Client: The target is an amino acid-binding ACT domain-containing protein from Alteromonadaceae, possibly just one domain of it: MTHTINLIAQSRPETMERVLRVVRHRGFALNAVEMKNCDQSNTVNIQLTVSGERPISNLEHQLKKLYDVTELELNSALSQSAVAMNA

The starting binder is a nanobody: QVQLVESGGGLVQAGGSLRLSCAASGSILRKIFMGWYRQAPGKQRELVAVILEGGGRFYADSVEGRSTISSDNAKNTVYLQLSSLKPEDTAVYYCNALFSDKDGQLVAKLYWGQGTQVTVSS

In silico complex, binder last:
């Protein structure tokens, strides 16, 4: 099962180390990472794509607990705005 | 744009050692981390070892004490020394790297190599 998680975290060398440790400890495989910094702040947007058979909530809860992580959003599989979407 | 090429895999007897190499080429501004993952048949890909830009290293429990990750920054190359190899270490070993190609609004991506087979016979 593949999941996409979006994090907003402090832009520090330790941030990716802590993220990698949690992903491994919770038994998920790392598939992809994309990062974007905001020049106006010391924060980074990290999009993780992970795979695993364990409940994603275990990973989500542990990532939320990291000191450096301020926001976390798990991507919804639902796209219910197809009628209201611009083409 | 960025390519990772692994080498050093092969067939080895249990108790033996191998040194894997991964060379990165392309436009690389900042190296956030480089690492090694492995995948045995029918199993999920798992972390083996990672080296971070600050020099920090960490290892999976299954290889701690039996592996050493190191880097040659001048060559954009990472190495994995595996010793006391066990049949359970048989897998395809993949190099990966999280690299940035821009300053300011950092855009970094995780790149993967094609993999190198390590087979440990009893």
């Amino acid at each position: 099962m593949t999941h996409t998680i979006n994090l907003i975290a402090q832009s520090r060398p330790e941030t990716m180390e802590r993220v990698l440790r949690v992903v491994r400890h919770r038994g998920f495989a790392l598939n992809a990472v994309e990062m974007k910094n905001c020049d106006q702040s010391n924060t980074v947007n990290i999009q993780l794509t992970v795979s695993g058979e364990r409940p994603i909530s275990n990973l989500e809860h542990q990532l939320k607990k990291l000191y450096d992580v301020t926001e976390l959003e798990l991507n919804s599989a639902l796209s219910q705005s197809a009628v209201a979407m611009n083409a | 744009q960025v390519q990772l090429v692994e080498s050093g895999g092969g067939l080895v007897q249990a108790g033996g050692s191998l040194r894997l190499s991964c060379a990165a080429s392309g436009s690389i501004l900042r190296k956030i981390f480089m690492g090694w993952y492995r995948q045995a048949p029918g199993k999920q890909r798992e972390l083996v070892a990672v080296i971070l830009e600050g020099g920090g290293r960490f290892y999976a429990d299954s290889v701690e004490g039996r592996s050493t990750i190191s880097s040659d920054n001048a060559k954009n190359t990472v190495y994995l020394q595996l010793s006391s190899l066990k049949p359970e270490d048989t897998a395809v070993y993949y190099c990966n790297a999280l690299f940035s190609d821009k300053d300011g609004q950092l855009v970094a991506k995780l790149y993967w190599g094609q993999g190198t087979q390590v087979t440990v016979s009893s």

Where do they meet?

Consultant: The site spans a target helix, with M16, E17, L20, R21 and R24, and a strand region from A29 to N37. The binder's CDR1 and CDR2 meet the helix, CDR3 pairs with the strand through backbone hydrogen bonds, and framework residues add further contacts. Numbering is sequential along each chain, not by an antibody scheme. All structures and binding changes here are computed predictions rather than laboratory measurements.

Client: Each step modifies the incumbent, the best design so far. What does L110→F in CDR3 do?

Consultant: It comes out far behind in the prediction. L110 nestles against the target's L30, A32 and V33, with a backbone hydrogen bond to V33. The variant cannot be placed reliably, so its contacts are unknown, but a rigid ring may fit this spot poorly.

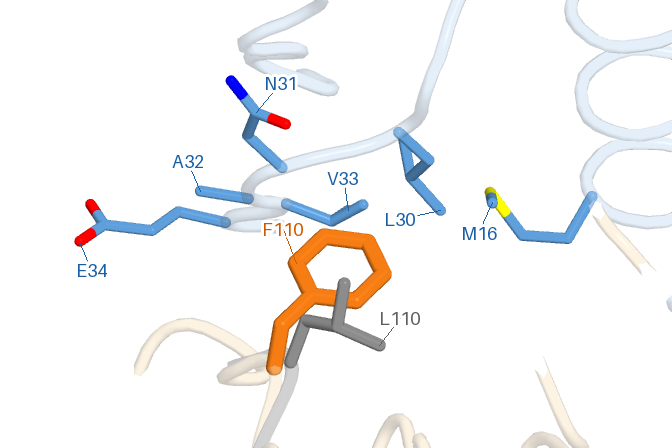
L110→F overlaid on the earlier pose near target L30, A32 and V33, with the old side chain gray, the new one orange and target residues blue. Dashes in these pictures mark polar contacts in a single prediction; the discussion ignores those that don't recur across predictions.

Client: What about I32→W in CDR1 with A108→L in CDR3?

Consultant: The pair is predicted to be very damaging. I32 rests on the target's M16 and M35, while A108 touches M35 and hydrogen-bonds to its backbone. No dependable pose emerges. Both swaps add bulk near M35, so crowding is plausible, though neither can be singled out.

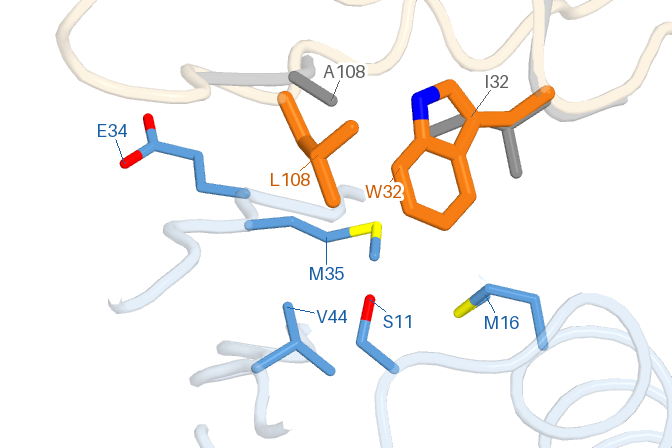
I32→W and A108→L overlaid on the earlier pose, near target M16, E34 and M35.

Client: And F33→A in CDR1 with R57→P in CDR2?

Consultant: That falls far behind in the prediction, with the binder's position left uncertain. F33 lies against the target's L20, and R57 has no consistent contact. Alanine gives up a hydrophobic ring and proline could distort CDR2, so either might be responsible.

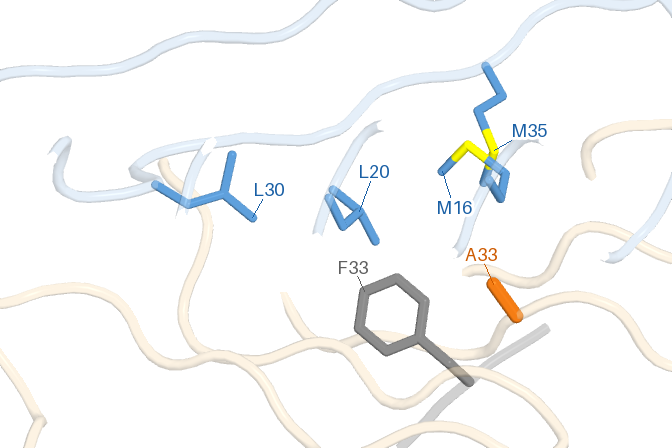
F33→A beside target M16, L20, L30 and M35.

Client: How does L52→Q in CDR2 fare?

Consultant: It is predicted to be severely damaging. L52 leans on the target's E17, and the variant has no trustworthy pose. Although E17 is charged, its stem is hydrocarbon, which may favor a nonpolar neighbor.

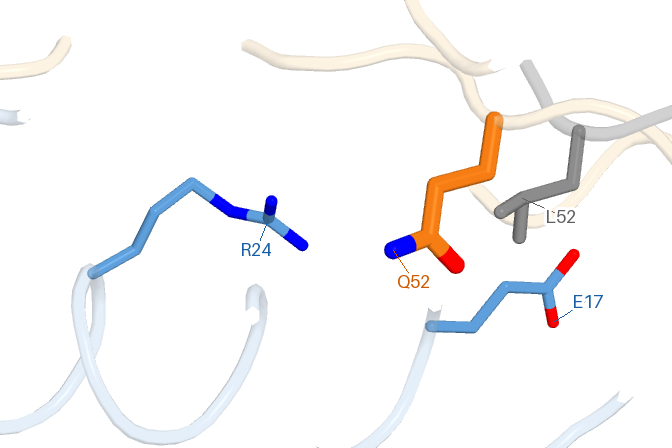
L52→Q with target E17 and R24.

Client: What happens with L106→G in CDR3?

Consultant: It comes out ahead in the prediction and becomes the incumbent. L106 lies against the target's N37, whereas glycine only grazes M35 and K36. The binder's F33 gains contact with M16, while V50 loses L20 and A108 keeps only its backbone bond to M35. Shedding a greasy side chain beside polar N37, or freeing the loop, may let the binder settle better.

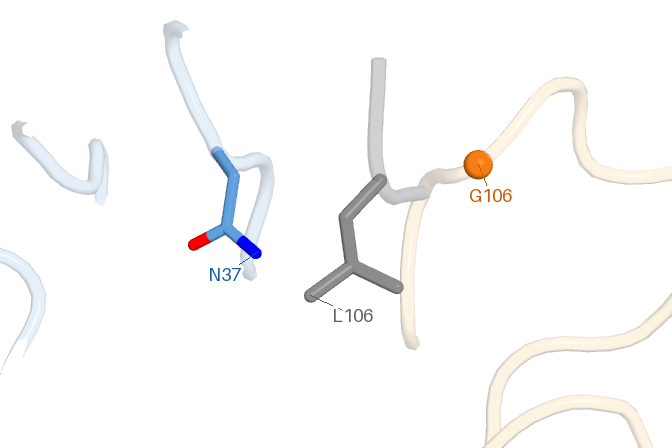
L106→G next to target N37.

Client: Now F33→I with L98→D in CDR3?

Consultant: Together they are predicted to be highly damaging. In the incumbent, F33 covers the target's M16 and L20, and L98 meets M16 and V33. The variant's placement is unresolved. Burying aspartate in this hydrophobic patch is probably costly, but losing the ring could matter too.

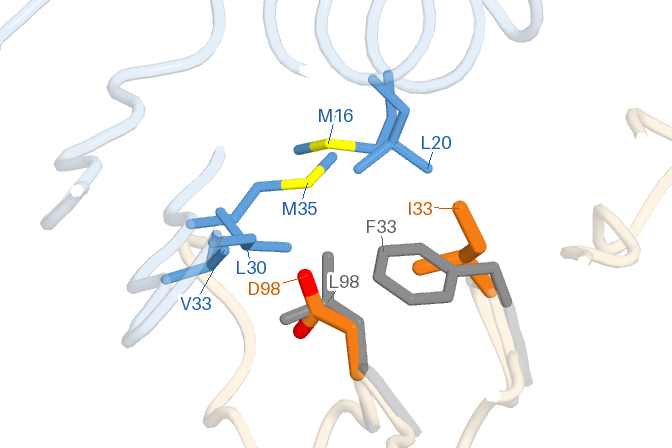
F33→I and L98→D overlaid on the earlier pose, among target M16, L20, V33 and M35.

Client: And F58→L in CDR2 with K109→R in CDR3?

Consultant: This pair is predicted to be advantageous, and both swaps join L106→G in the incumbent. F58 touches the target's L20, R21 and R24, and leucine keeps the first two. K109 simply rests against the target's E34, whereas arginine forms a salt bridge with it. The binder's L52 also gains M16. The new bridge is an appealing explanation, but the credit cannot be divided.

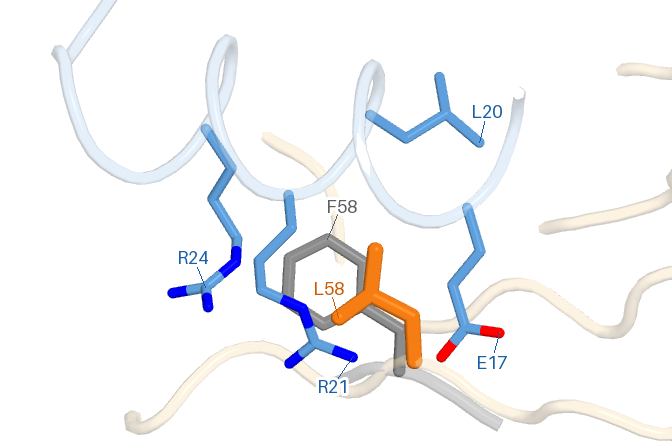
F58→L facing target E17, L20, R21 and R24.

Client: What if F33→I comes with V107→E in CDR3?

Consultant: The design lands far behind in the prediction, without a credible pose. F33 normally contacts the target's M16 and L20, and V107 contacts K36. Glutamate could in principle pair with that lysine, so suspicion falls on F33→I, which this step shares with the L98→D step. Still, it never appears alone.

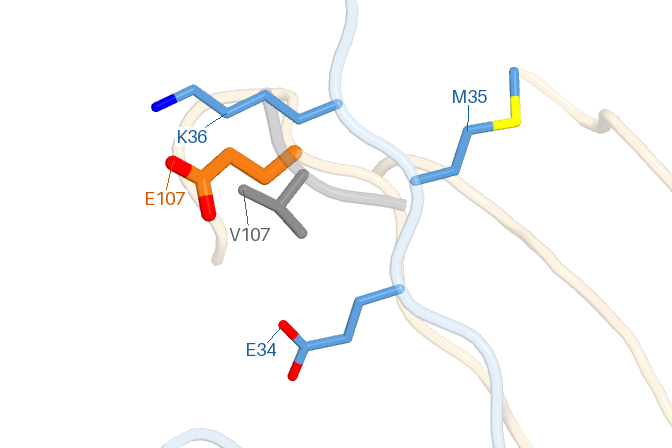
V107→E overlaid on the earlier pose, near target E34, M35 and K36.

Client: How about L52→F?

Consultant: It is predicted to be tolerated, with no real change, so the incumbent stays. Leucine touches the target's M16 and E17, and phenylalanine touches E17 and L20. Taken with the glutamine result, this suggests that hydrophobicity matters more here than exact shape.

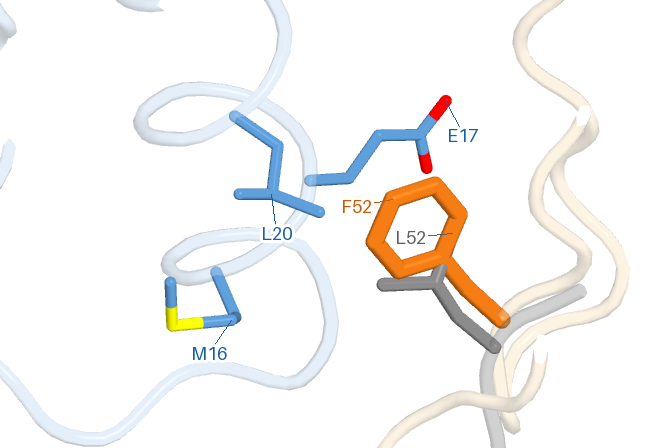
L52→F alongside target M16, E17 and L20.

Client: And G56→Y in CDR2 with A108→S?

Consultant: They come out level in the prediction and are not carried forward. G56 brushes the target's E17, while tyrosine reaches P13. Serine preserves the backbone hydrogen bond to M35, which a small side chain would be expected to allow.

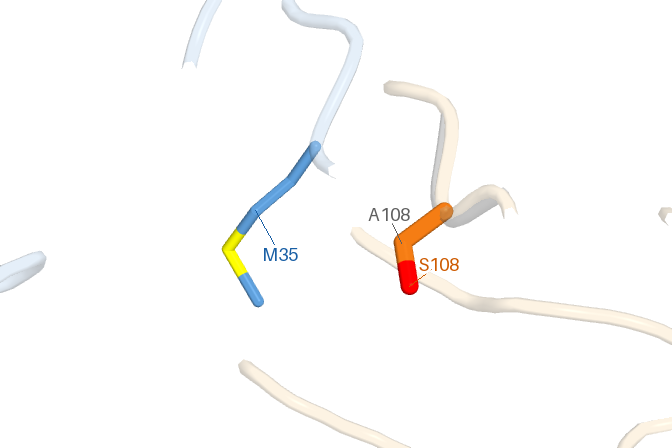
A108→S beside target M35.

Client: What does G54→T in CDR2 do?

Consultant: It is predicted to be tolerated but no better, so glycine stays. G54 has no regular partner. Threonine meets the target's P13, while the binder's L52 loses M16, and the two effects may offset each other.

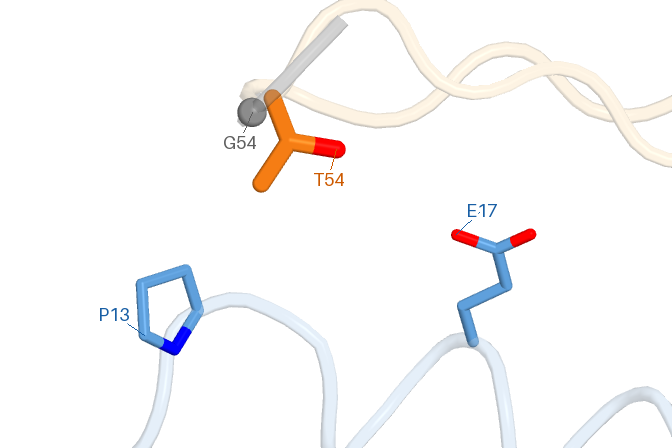
G54→T near target P13 and E17.

Client: And L58→E?

Consultant: That comes out behind in the prediction. Leucine sits against the target's L20 and R21. Glutamate forms salt bridges with R21 and R24 but lies near the negative E17, and the binder's L52 loses M16. Repulsion and lost hydrophobic contact seem to outweigh the bridges.

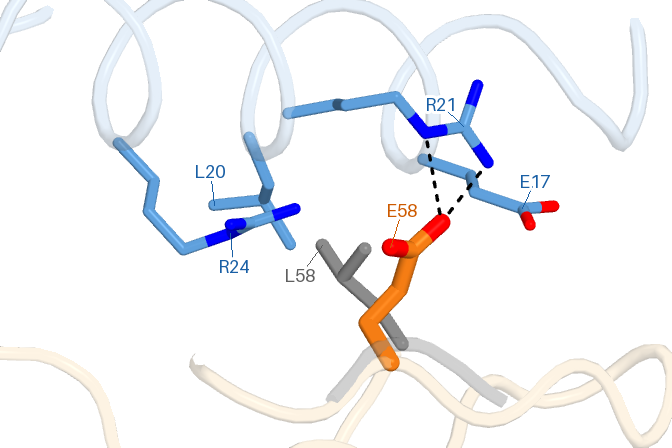
L58→E among target E17, L20, R21 and R24.

Client: What about F33→Y?

Consultant: It is predicted to be damaging. Both rings touch the target's M16 and L20, so the contacts don't explain the drop. Perhaps the hydroxyl is awkward in such nonpolar surroundings.

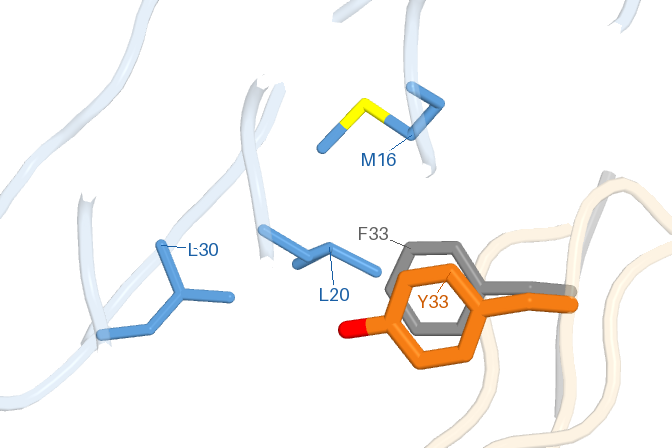
F33→Y with target M16, L20 and L30.

Client: How do Y59→F in CDR2 and R109→G fare together?

Consultant: They come out far behind in the prediction. Either ring at 59 just skims the target's R24. Glycine at 109 forfeits the E34 salt bridge and only brushes V33, and the binder's L52 loses M16. R109→G is the likelier cause, and it may also loosen the paired strand, but this step doesn't isolate it.

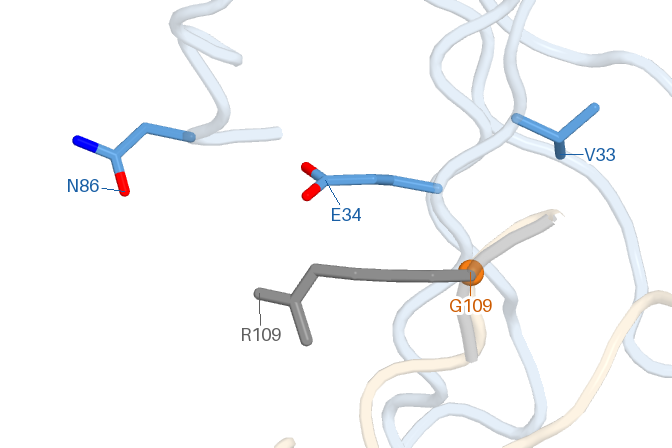
R109→G near target V33 and E34.

Client: And L110→V?

Consultant: It is predicted to be strongly damaging. Valine keeps the backbone bond and side-chain contact with the target's V33 but no longer reaches L30 or A32. Since phenylalanine also fares badly, this spot seems to need leucine's particular length and shape.

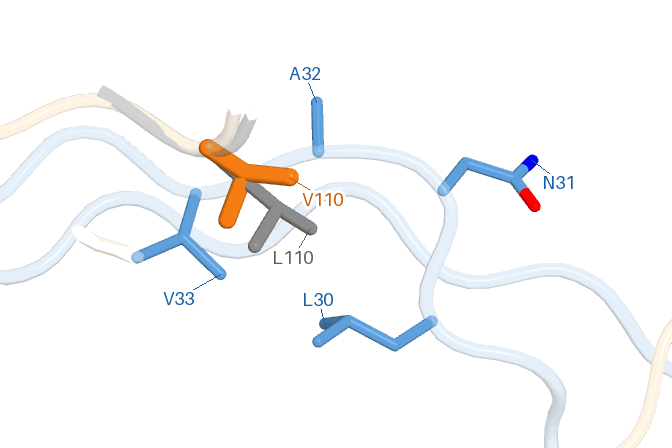
L110→V against target L30, N31, A32 and V33.

Client: What happens with F33→W?

Consultant: It falls behind in the prediction. Tryptophan keeps the target's M16 and L20 and adds L30, but the binder's L58 loses R21. The bigger ring may nudge the binder out of its preferred seat. As with tyrosine, enlarging phenylalanine brings no benefit.

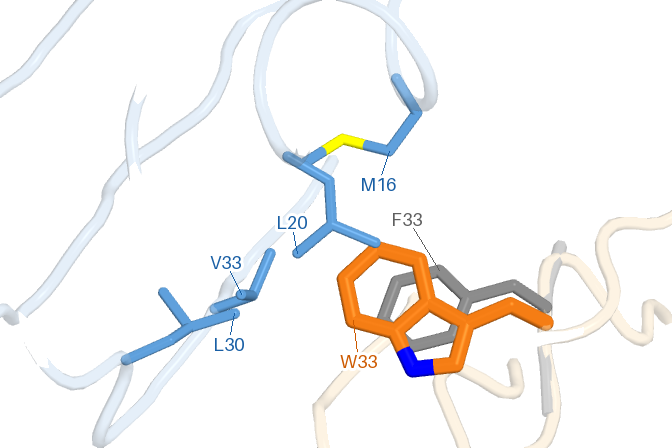
F33→W amid target M16, L20, L30 and V33.

Client: And G56→Y by itself?

Consultant: It is predicted to be tolerated, leaving the incumbent in place. Where glycine grazes the target's E17, tyrosine lies across P13, E14 and E17. These peripheral contacts apparently add little, and the result suggests A108→S is roughly neutral too.

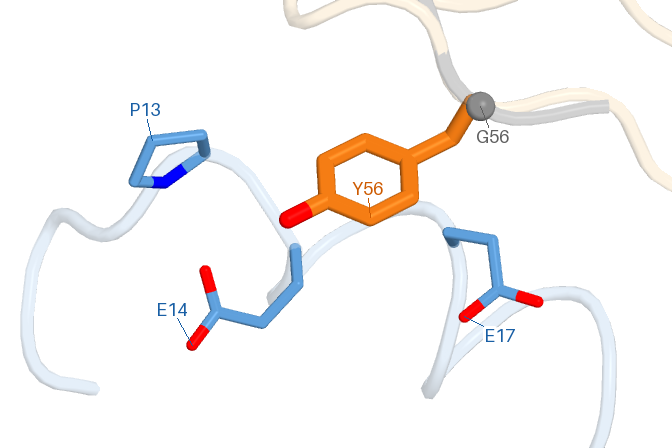
G56→Y beside target P13, E14 and E17.

Client: Which design is best overall?

Consultant: The one carrying F58→L, L106→G and K109→R. It comes out far ahead of the start in the prediction, with a confidently modelled interface: QVQLVESGGGLVQAGGSLRLSCAASGSILRKIFMGWYRQAPGKQRELVAVILEGGGRLYADSVEGRSTISSDNAKNTVYLQLSSLKPEDTAVYYCNALFSDKDGQGVARLYWGQGTQVTVSS

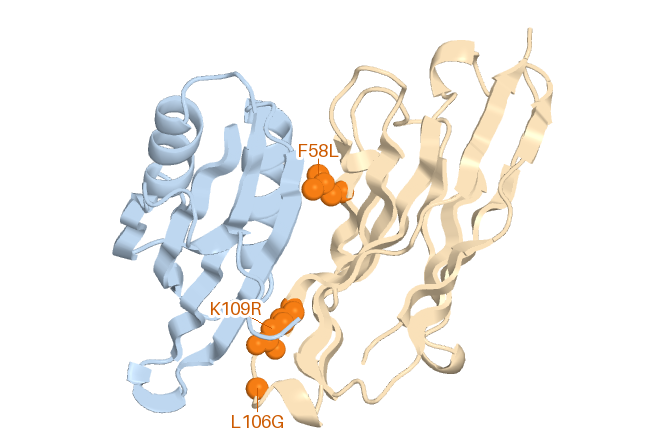
The final complex, with the target pale blue, the binder pale orange and side chains that differ from the start as orange spheres.

Client: So what does this target want from a binder?

Consultant: The predictions favor hydrophobic cover for the target's M16, L20, L30, V33 and M35, supplied by the binder's I32, F33, Y37, L98 and L110. The best-supported choices are phenylalanine at 33, leucine at 110, and leucine or phenylalanine at 52. At 58, leucine does better than glutamate.

Along the strand, they favor keeping the backbone bonds from binder positions 108 and 110 to the target's M35 and V33, with alanine or serine at 108, glycine at 106 and, less certainly, arginine at 109 facing E34. Framework Q44 and W112 add hydrogen bonds to the backbone of the target's G27 and N31, though no swap probes them.

The predictions argue against resizing 33 or 110, putting glutamine at 52 or glutamate at 58, and probably against burying a charge at 98. Extra contacts from 54 or 56 toward the target's P13 bring no predicted gain.